Mutating a minibinder against a RelE/ParE family toxin

The binder covers a largely helical surface on a type II toxin-antitoxin system RelE/ParE family toxin from an unclassified Rhizobium. Here a tryptophan, a methionine, an alanine and a proline form a nonpolar patch beside polar and charged residues.

Target sequence: MTRPLIVHPDAAEELNQLYDYIAEQAGPARAWMYVSAIRSFLNDLCTYPERGSLRGGVVQGLRIIGFRRRLSIAFVARENYVLVLGFFYAGRNIDPTLLTERVRSTTSR

Starting 93-residue minibinder: SEEARKLAKEIMKLFEQAENSKDREEIKNLLEEIKKKFEELAEVLEEEAKKKSGSEAKDLRRQVKQVRDVIREVQQEIEELDSGGDSSKKKLQ

The two are predicted to dock like this:
């Protein structure tokens, strides 16, 4: 059963900022390849969304999964969708307050 | 979209083939095919952006700009291969 992938608007912006960062460091083709691999990985995640580590705390069902060592992806898997909440690149700390706000703004229930 | 995801997968495979090739003519042919696929991808994303509004449309238009930047870079690499190449080829990988 494949659930639709929803990317929180602020997470989508973080992905664009990651593109810009890599494009400045290594050129547009490298940046595009990396970001496209992330998008492909996210679609595979919708098929098997129980991957990653469950994190206890304020966001119920929060999972963190790594991508190629430098990226952490925060998401929740619900019965009817997978919601991507944030991208944390190059050792950025995962911010639970930010993730809580993004869940509320998307689910509102 | 499914069409955009299919094109992106095809492009990624073509880039891998170009990275593994040692034949300049093969690399050039692969880069030309990559450019063509990116042009198709830009068209698909532009059409999707017209069907969306707000942040979704803005995000899709940013993706189009990103694709067009890659097209420009790929064209420059093709032109460098025609003129005998230079040391900056590794940056595309």
């Amino acid at each position: 059963m494949t659930r639709p992938l929803i990317v929180h608007p602020d997470a989508a912006e973080e992905l664009n900022q990651l593109y810009d960062y890599i494009a400045e460091q290594a050129g547009p083709a490298r940046a595009w390849m990396y970001v496209s691999a992330i998008r492909s990985f996210l679609n595979d995640l919708c098929t098997y969304p129980e991957r990653g580590s469950l994190r206890g705390g304020v966001v119920q069902g929060l999972r963190i999964i790594g991508f190629r060592r430098r990226l952490s992806i925060a998401f929740v898997a619900r019965e009817n969708y997978v919601l991507v909440l944030g991208f944390f690149y190059a050792g950025r700390n995962i911010d639970p307050t930010l993730l809580t706000e993004r869940v509320r703004s998307t689910t509102s229930r | 979209s499914e069409e955009a995801r299919k094109l992106a997968k095809e492009i990624m495979k073509l880039f891998e083939q170009a990275e593994n090739s040692k034949d300049r003519e093969e690399i050039k042919n692969l880069l030309e095919e990559i450019k063509k696929k990116f042009e198709e991808l830009a068209e698909v994303l532009e059409e999707e952006a017209k069907k969306k509004s707000g942040s979704e449309a803005k995000d899709l238009r940013r993706q189009v700009k990103q694709v067009r930047d890659v097209i420009r870079e790929v064209q420059q690499e093709i032109e460098e291969l025609d003129s005998g190449g230079d040391s900056s080829k590794k940056k595309l990988q």

All three of the binder's first helices touch target Trp32, and helix 3 also reaches target Glu13, Asn16 and Asp20. However believable, the structures and binding effects here are computed rather than measured. Each variant is made from and compared with the running best, initially the starting design.

1. Q: What happens on mutating binder phenylalanine 15 to alanine? A: The variant is predicted to bind more weakly. The helix 1 ring lay against target Ala29 and Met33, whereas alanine meets target Trp32 in a different binding orientation. The ring's bulk probably helps seat the binder.

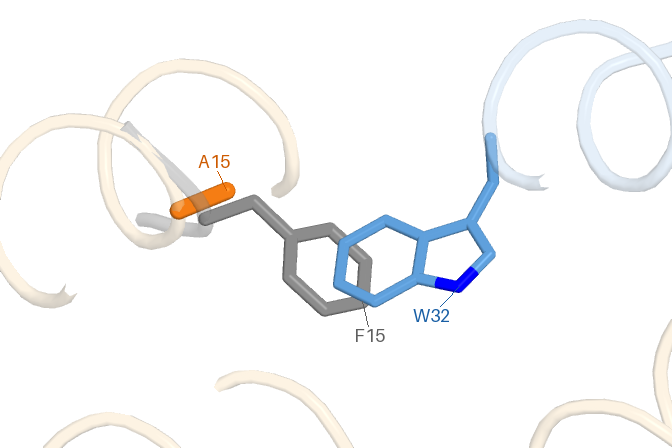
Phenylalanine 15 to alanine near target Trp32, with the old binder overlaid on the new pose, the old side chain gray, the new orange and the target blue. Dashes in these pictures mark polar contacts in a single prediction; some don't hold up in repeat predictions, and the text doesn't count them.

2. Q: What about arginine 62 to tyrosine, in helix 3? A: Predicted affinity is about the same, and arginine stays. Salt bridges to target Glu13 and Asp20 give way to a hydrogen bond with Asp20, while packing against target Asn16 persists. A positive charge seems dispensable here.

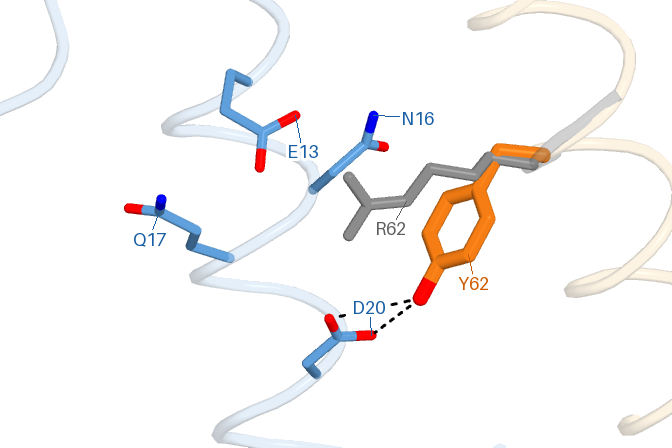
Arginine 62 to tyrosine beside target Glu13, Asn16 and Asp20.

3. Q: What follows from arginine 5 to lysine, isoleucine 11 to valine, leucine 41 to aspartate and valine 70 to glutamate? A: These mutations are expected to reduce affinity sharply. Binder Ile11, Leu41 and Val70 all touched target Trp32, and the variant cannot be placed reliably. Burying carboxylates against that ring is probably costly, though no mutation is isolated.

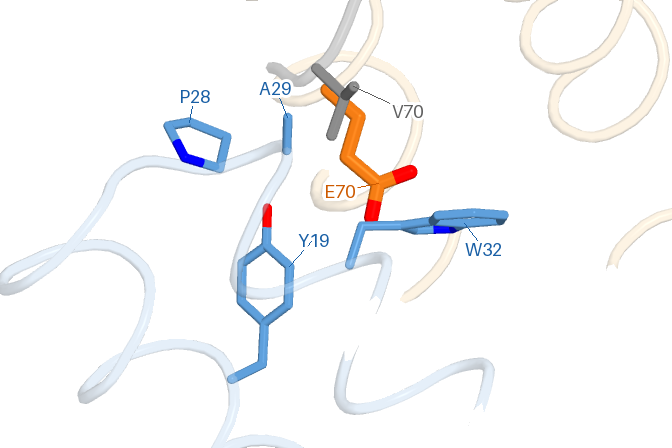
Valine 70 to glutamate, overlaid on the earlier pose near target Pro28, Ala29 and Trp32.

4. Q: How does the binder respond to lysine 9 to isoleucine, glutamine 63 to leucine, aspartate 69 to lysine and glutamate 73 to valine? A: Weaker binding is predicted. In helix 3, Val73 still meets target Pro28 but cannot make glutamate's hydrogen bond to the target Ala29 backbone. Binder Leu63 and Lys69 only graze the target, and binder Gln66 loses its bond to target Asn16. The lost hydrogen bonds may contribute.

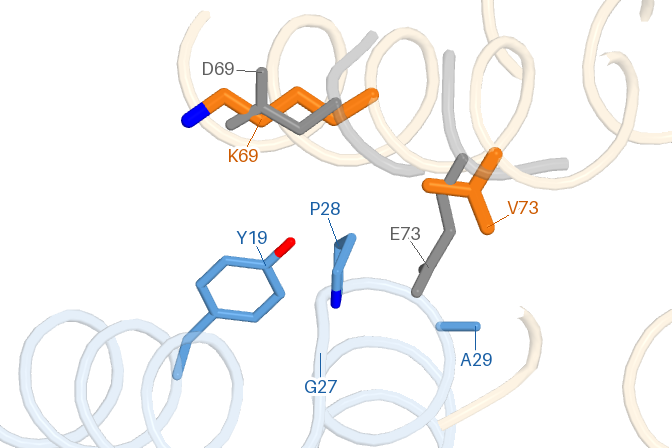
Glutamate 73 to valine and aspartate 69 to lysine near target Pro28 and Ala29.

5. Q: What comes of methionine 12 to histidine, phenylalanine 15 to isoleucine, aspartate 59 to asparagine and lysine 91 to glutamate? A: The variant is predicted to bind far more weakly, with no dependable bound arrangement. Binder Met12 lay across target Trp32, Met33 and Ser36, with binder Phe15 sharing Met33. A polar ring and a smaller branched side chain may spoil this helix 1 packing, but the individual effects are unresolved.

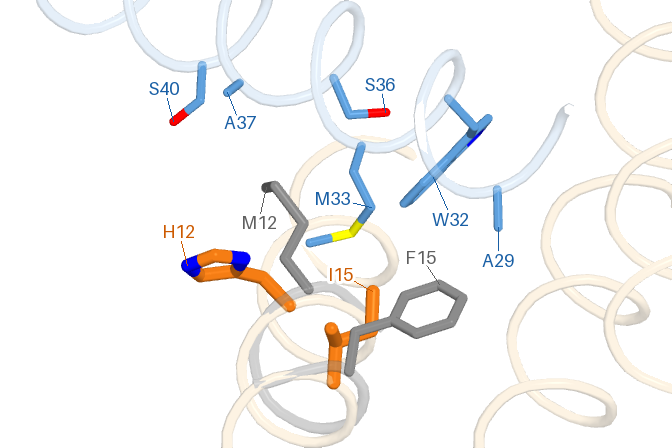
Methionine 12 to histidine and phenylalanine 15 to isoleucine, overlaid on the earlier pose near target Trp32 and Met33.

6. Q: What results from arginine 5 to tyrosine, phenylalanine 38 to aspartate, arginine 62 to leucine and glutamine 66 to arginine? A: Little change in affinity is expected. Binder positions 38 and 41 leave target Trp32, suggesting that helix 2 is a secondary contact. Position 62 loses its salt bridges, while binder Arg66 pairs with target Asp20 but approaches the like charge of target Arg39. Gains and losses may cancel.

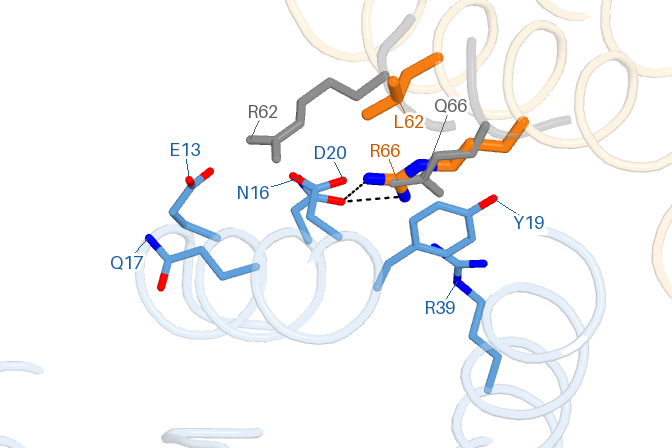
Glutamine 66 to arginine and arginine 62 to leucine near target Asn16, Asp20 and Arg39.

7. Q: And glutamine 63 to methionine, glutamine 66 to arginine, aspartate 69 to glutamate and lysine 91 to glutamate? A: Predicted binding holds roughly steady. Binder Arg66 adds a salt bridge to target Asp20 and a hydrogen bond to the target Asn16 backbone. Lost packing, including binder Leu41 on target Trp32 and binder Glu73 on target Pro28, may offset these additions.

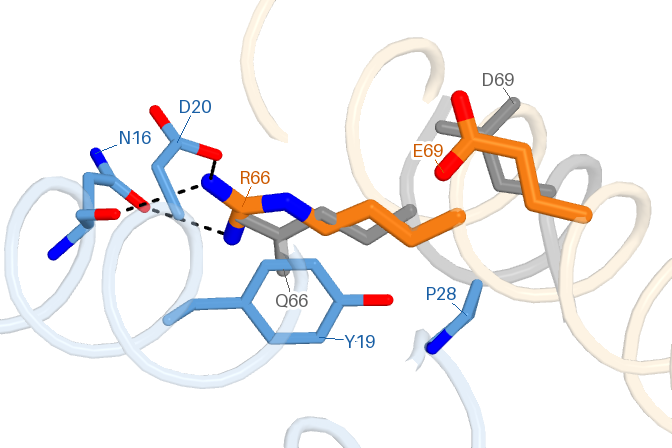
Glutamine 66 to arginine and aspartate 69 to glutamate near target Asn16, Asp20 and Pro28.

8. Q: What is the effect of serine 55 to threonine, arginine 62 to isoleucine, leucine 92 to arginine and glutamine 93 to arginine? A: The variant is predicted to bind about as tightly. Binder positions 55, 92 and 93 give up only glancing contacts. Binder Ile62 cannot pair with target Glu13 or Asp20, again suggesting that those salt bridges add little, perhaps because water competes for the charges.

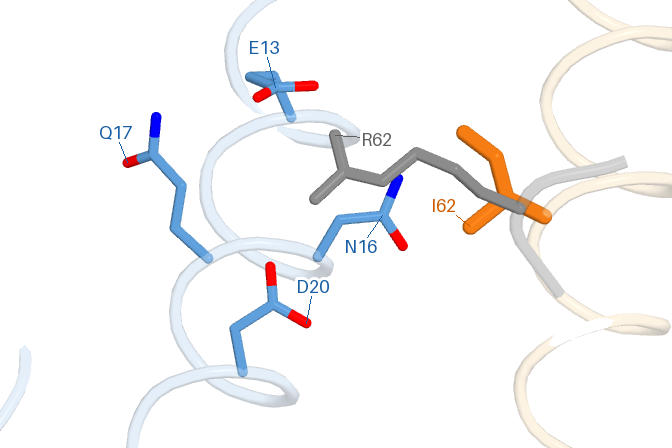
Arginine 62 to isoleucine beside target Glu13, Asn16 and Asp20.

9. Q: What does valine 67 to tryptophan do in helix 3? A: It is expected to reduce affinity. Valine only brushed target Trp32, whereas the new ring rests against it, as binder Phe15 now does. Binder Leu41 loses that contact, but variants 6 and 7 tolerated the same loss. Crowding by the large indole is possible, though the contacts do not settle it.

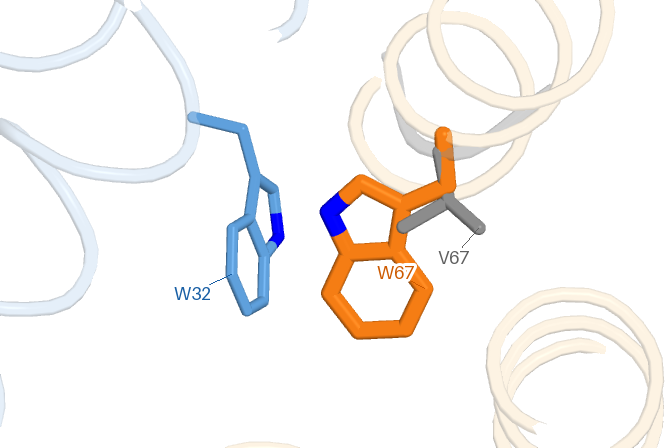
Valine 67 to tryptophan beside target Trp32.

10. Q: How do phenylalanine 15 to isoleucine, arginine 62 to glutamate, glutamine 66 to serine and lysine 91 to arginine fare together? A: The prediction is weaker binding. Binder Ile15 keeps target Met33 but loses Ala29, and the short binder Ser66 loses the hydrogen bond to target Asn16. Binder Glu62 brings negative charge toward target Glu13 and Asp20, which may repel it. Any of these could contribute.

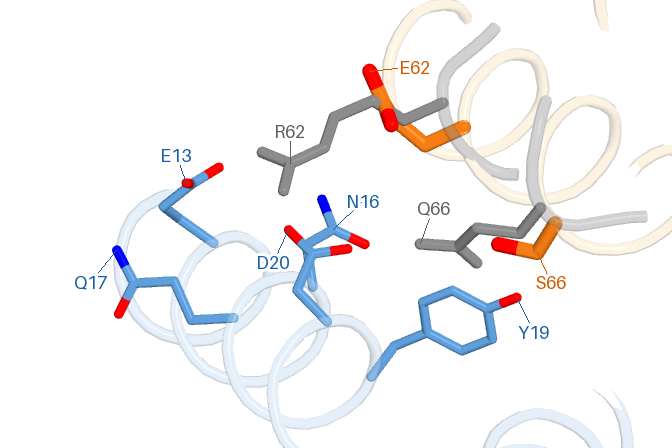
Arginine 62 to glutamate and glutamine 66 to serine near target Glu13, Asn16 and Asp20.

11. Q: What happens with isoleucine 11 to leucine, in helix 1? A: Affinity is expected to stay much the same, so the starting design remains the running best. Both side chains sit against target Trp32, which binder Phe15 now also touches. Their matching size and nonpolar character probably make them interchangeable.

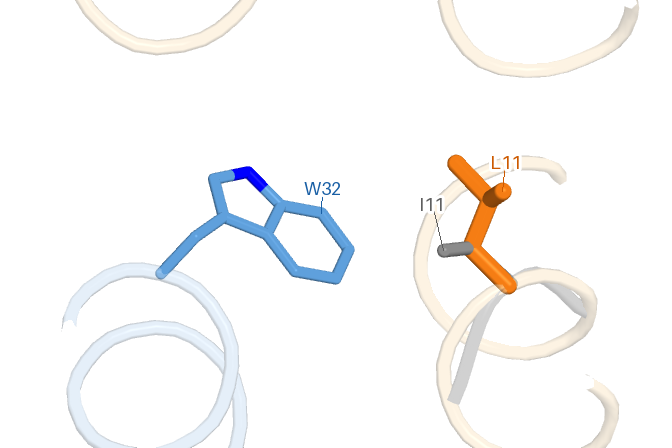
Isoleucine 11 to leucine beside target Trp32.

12. Q: What about glutamate 2 to phenylalanine, at the start of helix 1? A: This variant is predicted to bind more tightly and becomes the running best. Neither side chain makes lasting contact with the target, although binder Arg5 now settles against target Asn43. The effect may be indirect, and the contacts offer no firm explanation.

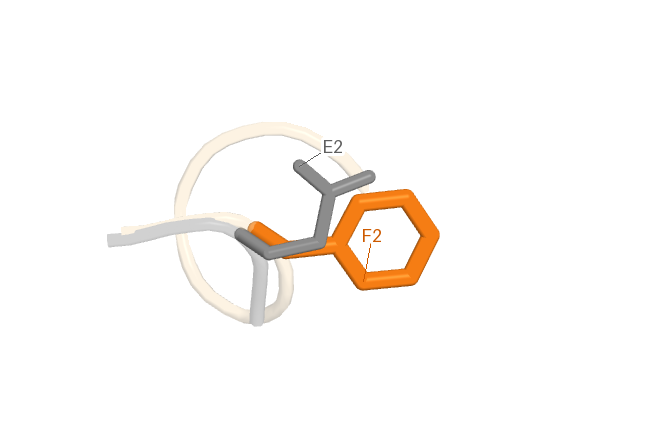
Glutamate 2 to phenylalanine, with no target residue close enough to draw.

13. Q: What follows from phenylalanine 38 to leucine, aspartate 59 to asparagine, glutamate 73 to glutamine and serine 83 to alanine? A: The set is expected to enhance affinity, and all four join Phe2 in the running best. Binder Asn59 keeps the hydrogen bond to target Asn16, and binder Gln73 keeps the one to the target Ala29 backbone while packing against that residue. Binder Leu38 only skims target Trp32, but binder Phe15 gains contact there, as does binder Gln63 with target Arg39. Neutral amides may shed water more cheaply than carboxylates, though no single mutation can be credited.

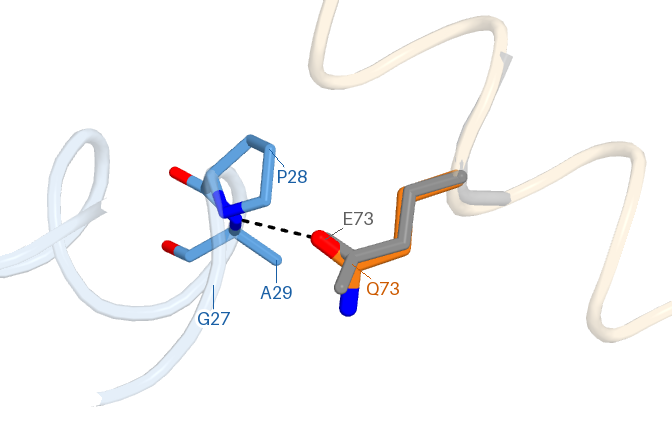
Glutamate 73 to glutamine beside target Gly27, Pro28 and Ala29.

14. Q: What is the effect of arginine 5 to glutamine, in helix 1? A: No appreciable change in affinity is predicted, and arginine stays. Packing against target Asn43 becomes a hydrogen bond to it, apparently an even trade at the interface's edge.

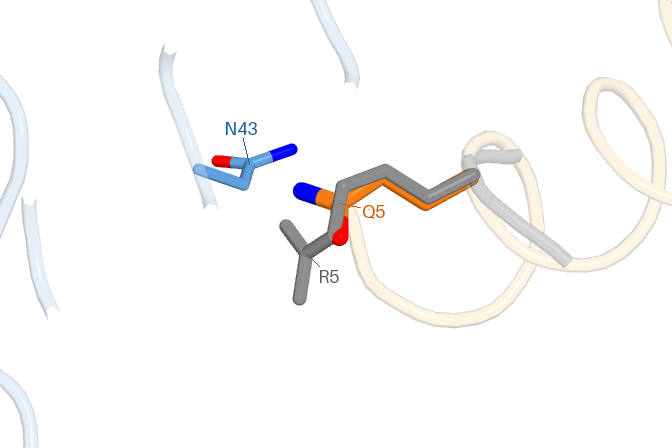
Arginine 5 to glutamine beside target Asn43.

15. Q: What comes of leucine 38 to arginine, glutamine 63 to glutamate, glutamine 66 to tryptophan and aspartate 69 to asparagine? A: Much weaker binding is predicted, and the binder's placement becomes uncertain. Binder Gln66 had bonded to target Asn16 and leaned on target Tyr19, where tryptophan may not fit. Binder Arg38 could also bring a long, charged side chain into the packing near target Trp32. Neither explanation is tested separately.

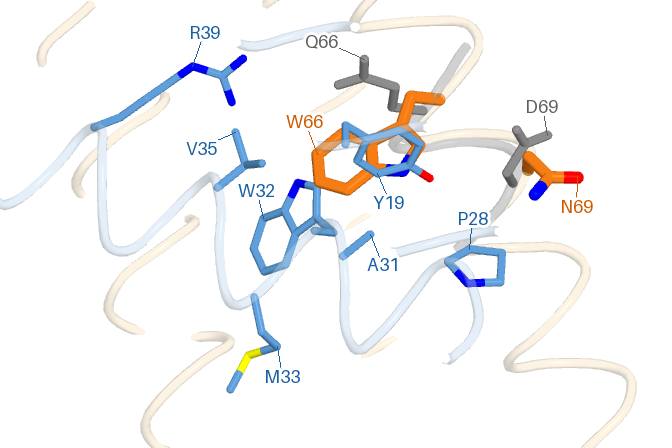
Glutamine 66 to tryptophan and aspartate 69 to asparagine, overlaid on the earlier pose near target Tyr19, Pro28 and Trp32.

16. Q: And methionine 12 to glutamine, asparagine 59 to glutamine, glutamine 63 to aspartate and valine 70 to isoleucine? A: Together they are expected to reduce affinity greatly, leaving no trustworthy bound structure. Binder Met12 had covered target Trp32, Met33, Ser36 and Ala37, and binder Val70 had fitted against target Pro28, Ala29 and Trp32. Added polarity at 12 or bulk at 70 may disrupt that fit, although the other mutations could matter too.

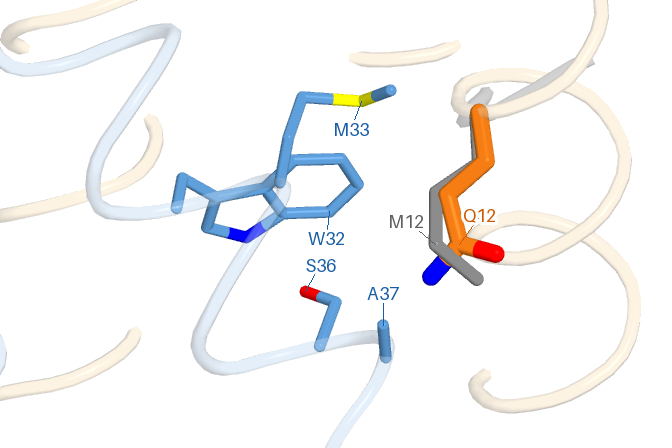
Methionine 12 to glutamine near target Trp32, Met33, Ser36 and Ala37.

17. Q: What does serine 55 to histidine do in helix 3? A: Predicted affinity is essentially unchanged, and serine stays. Histidine rests on target Pro9, which serine scarcely reached, but this peripheral contact seems to add little.

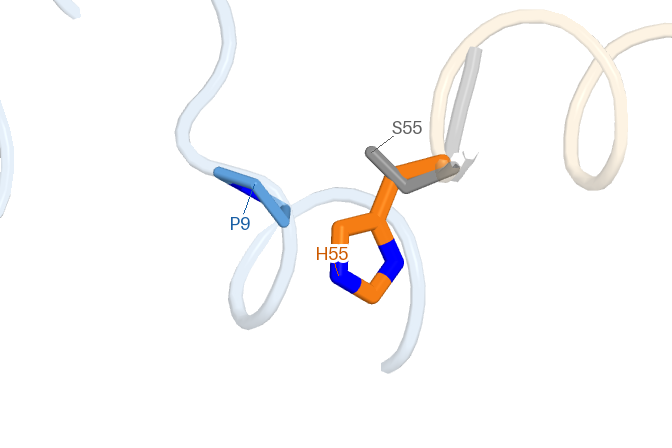
Serine 55 to histidine beside target Pro9.

The overall best is variant 13, predicted to bind more tightly than the start through a confidently modelled interface. It carries glutamate 2 to phenylalanine, phenylalanine 38 to leucine, aspartate 59 to asparagine, glutamate 73 to glutamine and serine 83 to alanine.

Final sequence: SFEARKLAKEIMKLFEQAENSKDREEIKNLLEEIKKKLEELAEVLEEEAKKKSGSEAKNLRRQVKQVRDVIRQVQQEIEELDAGGDSSKKKLQ

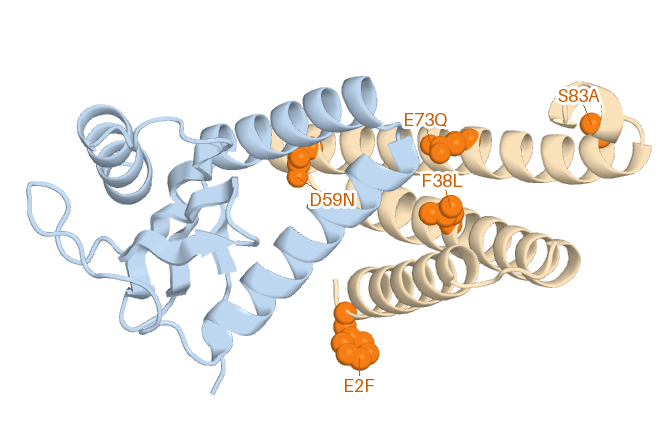
The final complex, with the target pale blue, the binder pale orange and side chains that differ from the start as orange spheres.

The predictions favor a fitted nonpolar surface around target Trp32 and its neighbors, supplied by binder Ala8, isoleucine or leucine at 11, Met12, the ring of Phe15, Leu41 and Val70. They also favor hydrogen-bonding side chains at binder positions 59 and 66 for target Asn16, and at 73 for the target Ala29 backbone, all amides in the best design. Binder Phe2 is favored for unclear reasons, while position 62 tolerates losing its salt bridges.

The predictions argue against alanine at binder position 15 and tryptophan at 67. Less certainly, because the mutations came in groups, they discourage polar residues at 12, acids at 41, 62, 63 or 70, serine or tryptophan at 66, and valine at 73.